Student: The target is a cold-shock protein from Alphaproteobacteria: MASHHPTYRRLTGLLRLNGRSAVLETGDGELIFLVSEDDLAPFQDQQVVAEGQMAGPDRLTLTWIAPASA

The starting antibody Fv, with heavy (HC) and light (LC) chains each numbered sequentially, is: VH: DVKLQESGGGSVKLGGSLKLSCVVSGFTFSNYFMSWVRQTPEKRLELVAVIRVGDDGTYYPDNVKGRFTISRDNAENTLYLQMSSLKSEDTALYYCARFSPAGTTIDYWGQGTSVTVSS VL: DIQLTQSPASLAVSLGQRATISCRASQSLSPSAAKFMHWYQHKPGQPPKLLIKYLSTLESGVPARFSGSGSGTDFTLNIHPVEEEDTATYYCQHQYGLRSTFGGGTKLEIK

This is the structural model for those sequences.
Amino acid sequence: MASHHPTYRRLTGLLRLNGRSAVLETGDGELIFLVSEDDLAPFQDQQVVAEGQMAGPDRLTLTWIAPASA
Amino acid sequence: DVKLQESGGGSVKLGGSLKLSCVVSGFTFSNYFMSWVRQTPEKRLELVAVIRVGDDGTYYPDNVKGRFTISRDNAENTLYLQMSSLKSEDTALYYCARFSPAGTTIDYWGQGTSVTVSS
Amino acid sequence: DIQLTQSPASLAVSLGQRATISCRASQSLSPSAAKFMHWYQHKPGQPPKLLIKYLSTLESGVPARFSGSGSGTDFTLNIHPVEEEDTATYYCQHQYGLRSTFGGGTKLEIK
């Protein structure tokens, strides 16, 4: 069994960019803000899988992002 | 000051085993997807293993699946590749490589460690 | 999975001229998938180095004389003007999630 990190999440949703904000819109309607130093423009308006550490109730510090269809 | 230092390469006979190591520094190792990429004598590059963050999930292309095992020790900042049932086509320079957190680029590579599989 | 075919396998270019390196995908890539084409530079005695990411974005510290472009099946790395230090093998890569394919490489020499 891989180790579990209660604050580490793997989320799927639609990525929206709003100015400098990157927001993941999950299937159940949650809005999760993605924190990244990298430009996320390649992922805009795609279903993505985003992984990272929760940095608050609605904020995820990215470790990985990729198209969900990949 | 990201550094990736591979070791453990060498000569090994067909069907043999070898374990590679990669010690890293300059970043929070436990937060990054890591990989092994090899360069064949024909200068082709191939991704041969990926390890995720958190659940130790792994990915292998078909030509090494079942023979190679990637693992990590986050406390020791060390990535591993256990290779077994080695074939001549596994002869290559093996690079430790880090995925960027914003997706799909490999932003840092080590110097490589050489593996030669001989009969 | 797609295959990437680079051409030419090697080329020699005079200092100050243009080098054009092609990377052809075995299947046409949609505009969204084509964005995940990357280019690496591999100089003798050094690790590979990310040069261009996401089709056309230069990695930090890469000079503006490098550029990437393409769509469908046809992708190109251009170097203009070519400098002595550009002697290397160049690789295209399509990295779509965890699916990874590299081109066979193009060796550039300065004549």

Tutor: All structures and binding effects here are computed estimates, untested by experiment.

Student: Does a candidate with HC G57S and A102P bind more tightly or more loosely than the starting design?

Tutor: More tightly, by prediction, so it becomes the current lead. HC Ala102 packs against target Asp38, while proline also reaches Leu62 and Ile65, plausibly adding hydrophobic contact and stiffening CDR-H3. In CDR-H2, Ser57 grazes target Arg10, where glycine has no steady contact. Either substitution could be responsible.

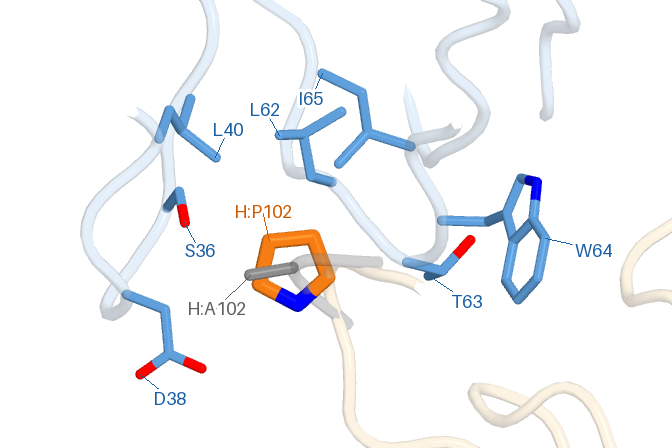
HC A102P near target Asp38, Leu62 and Ile65, with the old side chain gray, the new one orange and target residues blue. In every panel, a dashed line is a polar contact in that particular model; the text counts only contacts that most of the models share.

Student: Would HC P102M with LC Y54Q be preferred over the current lead?

Tutor: No, the lead is predicted to bind far better. The pair removes the proline's packing and the CDR-L2 tyrosine's contact with target Pro42 and Phe43. Flexible chains may replace those rings poorly, but no reliable pose emerges to show how.

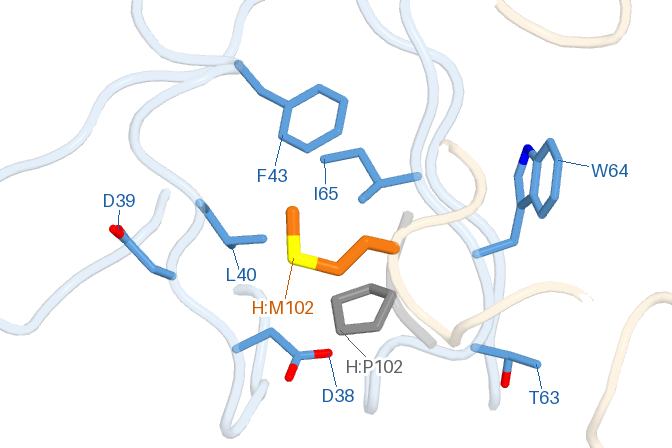
HC P102M near target Asp38, Phe43 and Ile65.

Student: What happens to binding with HC F99Y?

Tutor: Predicted binding decreases. Both rings pack against target Trp64 from CDR-H3, so the contacts don't explain it. The added hydroxyl may be costly to bury.

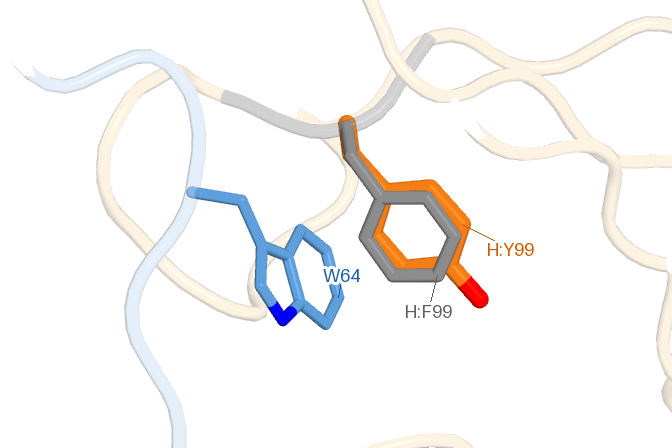
HC F99Y beside target Trp64.

Student: HC F33D: gain, loss, or wash?

Tutor: A large predicted loss. In the lead, this CDR-H1 phenylalanine rests against target Glu51 and Trp64. The candidate's placement is uncertain, but aspartate would remove an aromatic surface and bring negative charge near the glutamate.

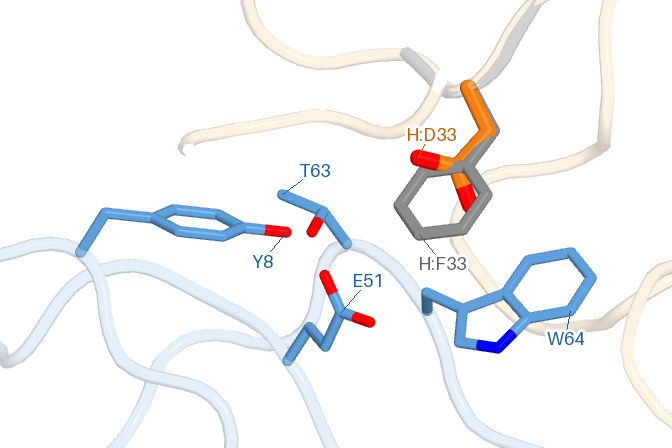
HC F33D laid onto the lead's pose, near target Glu51 and Trp64.

Student: Is HC G103D expected to keep, gain or lose binding?

Tutor: Likely to lose a great deal, with no dependable pose. This CDR-H3 glycine just brushes target Phe43, Trp64 and Ile65. There may be little room for a side chain, especially a charged one.

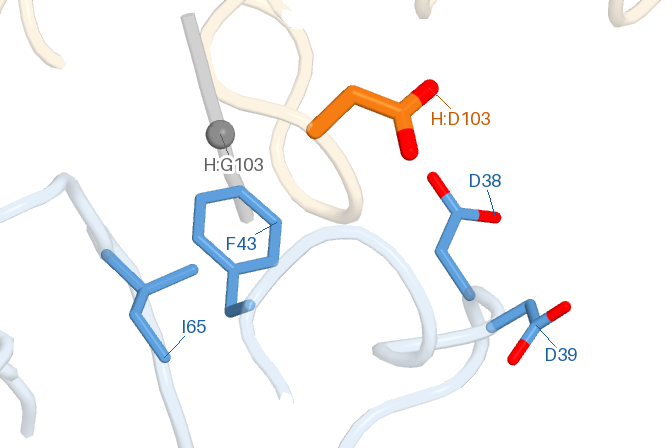
HC G103D laid onto the lead's pose, near target Asp38, Phe43 and Ile65.

Student: Do HC F33I and LC Y96T together tighten or loosen binding?

Tutor: They are predicted to loosen it greatly. HC Phe33 packs against target Glu51 and Trp64, and LC Tyr96, in CDR-L3, against Pro67. Smaller branched residues may not cover those surfaces, though the complex is too uncertain to say, and the effects can't be separated.

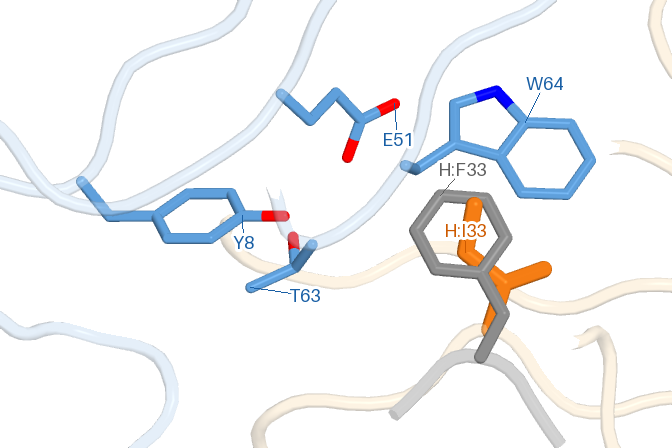
HC F33I near target Glu51 and Trp64.

Student: Would HC S100G with LC G97K engage the target better?

Tutor: No, the models favor the lead by far and cannot place this candidate convincingly. HC Ser100 only skims target Asp38, and LC Gly97 skims Trp64, Ala66 and Pro67. Lysine might crowd that strand, or the new glycine might slacken CDR-H3.

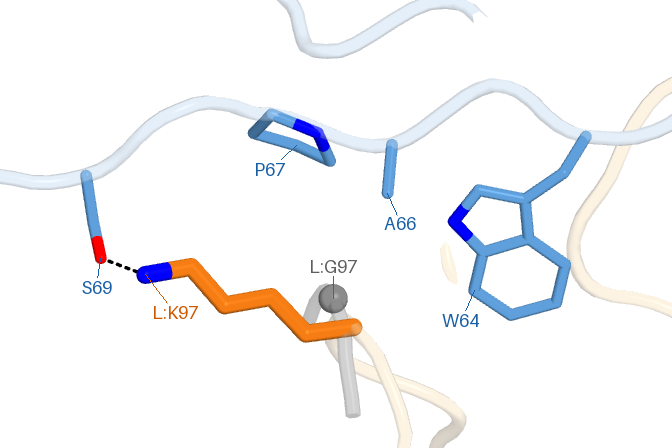
LC G97K near target Trp64, Ala66 and Pro67.

Student: What do HC V53L and P101L do to binding?

Tutor: Computed binding increases, making this the current lead. In CDR-H2, Leu53 keeps valine's contact with target Tyr8 and extends to Thr63. Leu101 packs against Thr63, as proline does. HC Pro102 gains Thr63 but lets go of Asp38, and HC Phe33 loses Glu51. Fuller packing around Thr63 may explain the pair's advantage.

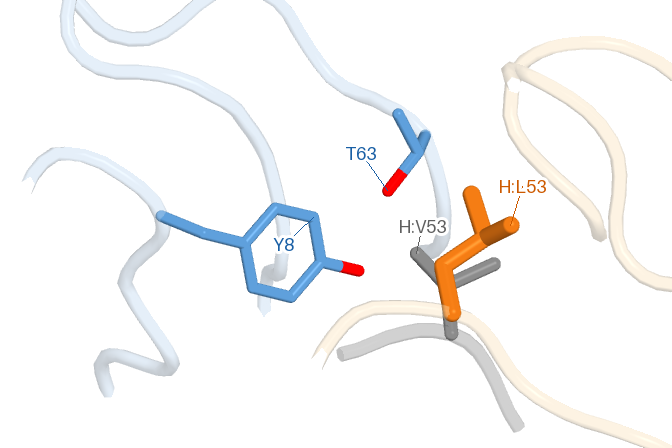
HC V53L beside target Tyr8 and Thr63.

Student: Gain, loss, or wash for HC L53W with G103N?

Tutor: A large modeled loss, without a trustworthy pose. In the lead, HC Leu53 contacts target Tyr8 and Thr63, while HC Gly103 forms backbone hydrogen bonds with target Thr63 and Ile65. Extra bulk at either position could disrupt that close fit.

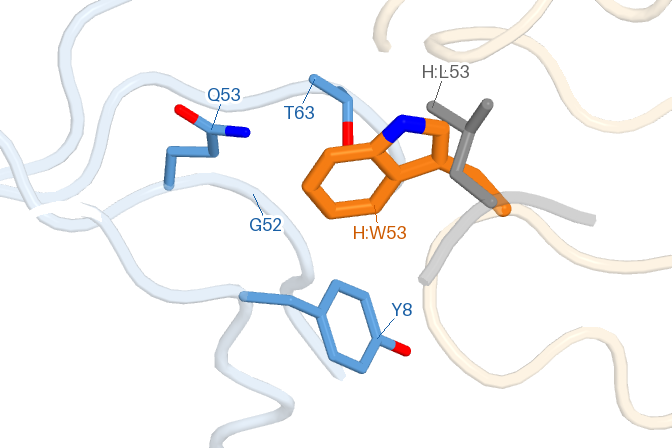
HC L53W near target Tyr8 and Thr63.

Student: Should HC S100T keep, gain or lose binding?

Tutor: Likely to gain, and it becomes the current lead. Serine only grazes target Thr63 and threonine has no steady target contact, so the contacts offer no explanation. Its branched side chain might steady CDR-H3.

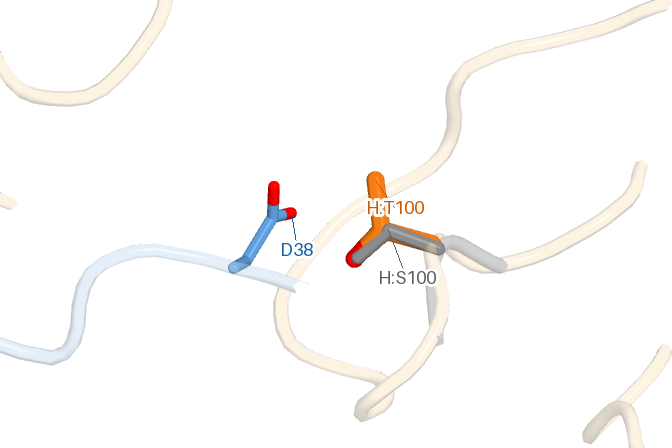
HC S100T with target Asp38.

Student: Is binding tighter or looser with HC N31D and L53P?

Tutor: Far looser, in the prediction. At CDR-H1 position 31, both residues only brush target Thr63. HC Pro53 retains Thr63 but loses leucine's contact with Tyr8, while HC Phe33 picks up Thr63. Losing Tyr8 is a plausible cause, though the added charge could contribute.

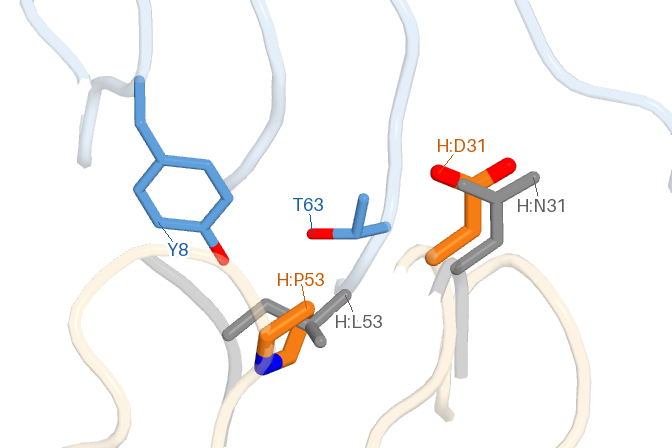
HC L53P and N31D near target Tyr8 and Thr63.

Student: Would HC F33Y be preferred over the current lead?

Tutor: No, the lead is expected to bind better. Tyrosine keeps the packing on target Trp64 and adds packing and a hydrogen bond with Glu51. That bond may not repay the cost of stripping water from both partners. Still, the setback is milder than with aspartate, suggesting the ring matters.

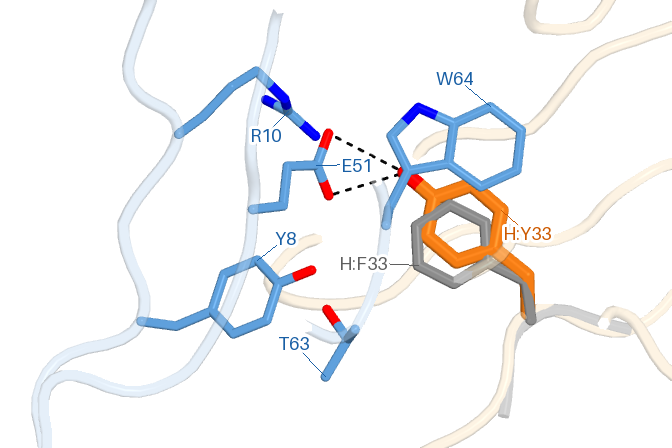
HC F33Y near target Arg10, Glu51 and Trp64.

Student: What happens with HC L53P alone?

Tutor: Predicted binding falls sharply, so proline suffices without N31D. It again keeps target Thr63 and loses Tyr8, and the salt bridge from LC framework Lys53 to target Asp38 disappears. New packing by HC Phe33 on Thr63 and HC Arg52 on Glu51 doesn't compensate. Proline may be too short or may distort the loop.

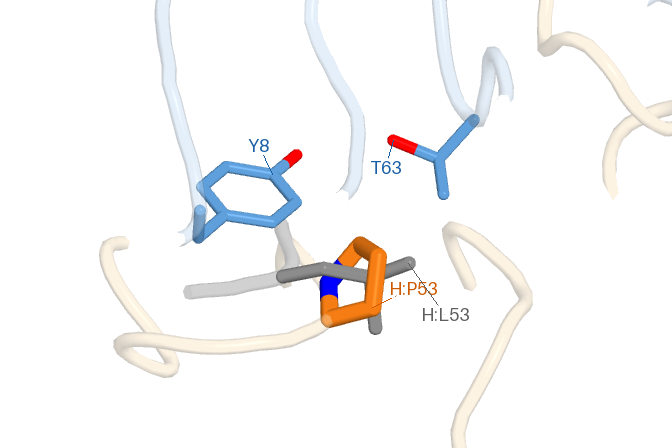
HC L53P beside target Tyr8 and Thr63.

Student: And HC F99Y on the current lead: gain, loss, or wash?

Tutor: A predicted loss again. The ring still meets target Trp64, but Asp38 loses its salt bridge to LC Lys53 and gains contact with HC Pro102. Two backgrounds now suggest that the hydroxyl suits this spot poorly.

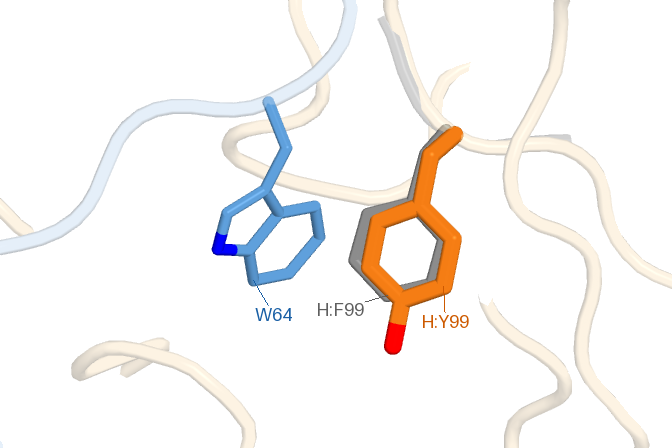
HC F99Y against target Trp64.

Student: Is HC G54R expected to keep, gain or lose binding?

Tutor: Likely to lose heavily. This CDR-H2 glycine hardly touches target Tyr8, whereas arginine packs against it, so the contacts alone don't account for the result. Repulsion from nearby target Arg10 or strain in the loop might outweigh the packing.

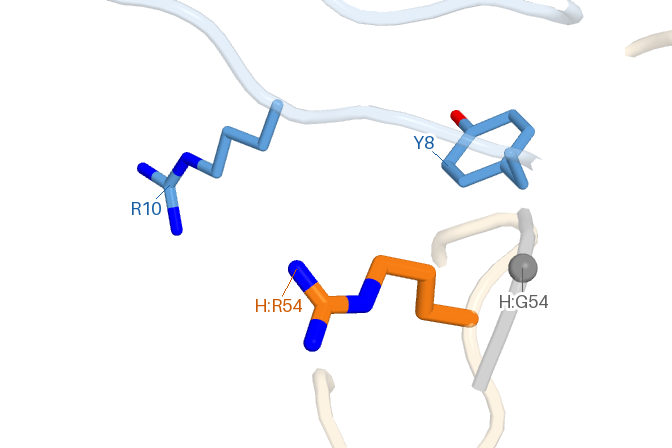
HC G54R near target Tyr8 and Arg10.

Student: Does LC Y54L bind more tightly or more loosely?

Tutor: Much more loosely, by prediction. Tyrosine packs against target Pro42, which leucine scarcely reaches. LC Phe36 also loses Pro42 and LC Tyr96 loses Pro67, although HC Pro102 regains Asp38. The ring may help seat the whole light chain.

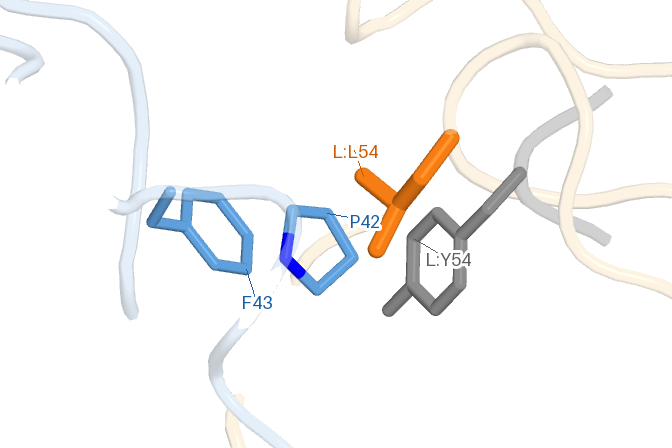
LC Y54L near target Pro42 and Phe43.

Student: Which design comes out best overall?

Tutor: The one carrying HC V53L, G57S, S100T, P101L and A102P, which has a confidently modeled interface and is predicted to bind far better than the start: VH: DVKLQESGGGSVKLGGSLKLSCVVSGFTFSNYFMSWVRQTPEKRLELVAVIRLGDDSTYYPDNVKGRFTISRDNAENTLYLQMSSLKSEDTALYYCARFTLPGTTIDYWGQGTSVTVSS VL: DIQLTQSPASLAVSLGQRATISCRASQSLSPSAAKFMHWYQHKPGQPPKLLIKYLSTLESGVPARFSGSGSGTDFTLNIHPVEEEDTATYYCQHQYGLRSTFGGGTKLEIK

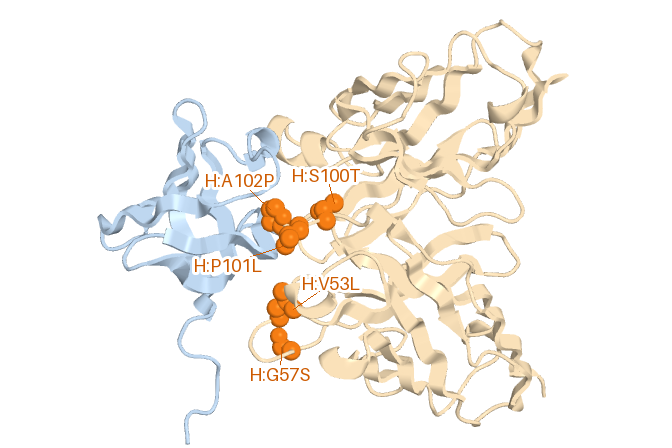
The final complex, with the target pale blue, the binder pale orange and side chains that differ from the start as orange spheres.

Student: What does this target want from a binder?

Tutor: The predictions favor nonpolar packing along the target strand from Leu62 to Pro67. HC Phe33, HC Phe99 and LC Leu98 surround Trp64. HC Leu53 spans Tyr8 and Thr63, HC Leu101 meets Glu37 and Thr63, and HC Pro102 covers Leu62 through Ile65. Glycine at HC 103 lets the backbones hydrogen-bond, and threonine is preferred to serine at HC 100.

They also favor light-chain aromatics: Tyr54 on target Pro42, Phe36 on Pro42, Phe43 and Pro67, and Tyr96 on Pro67 and Ala70, with a hydrogen bond to Ser69. Salt bridges join HC Arg52 to target Glu51 and LC Lys53 to target Asp38, though neither binder residue is varied.

The models argue against adding hydroxyls to the phenylalanines beside target Trp64, removing the rings at HC 33 or LC 54, putting proline at HC 53, and replacing the glycines at HC 54 and 103 with charged residues.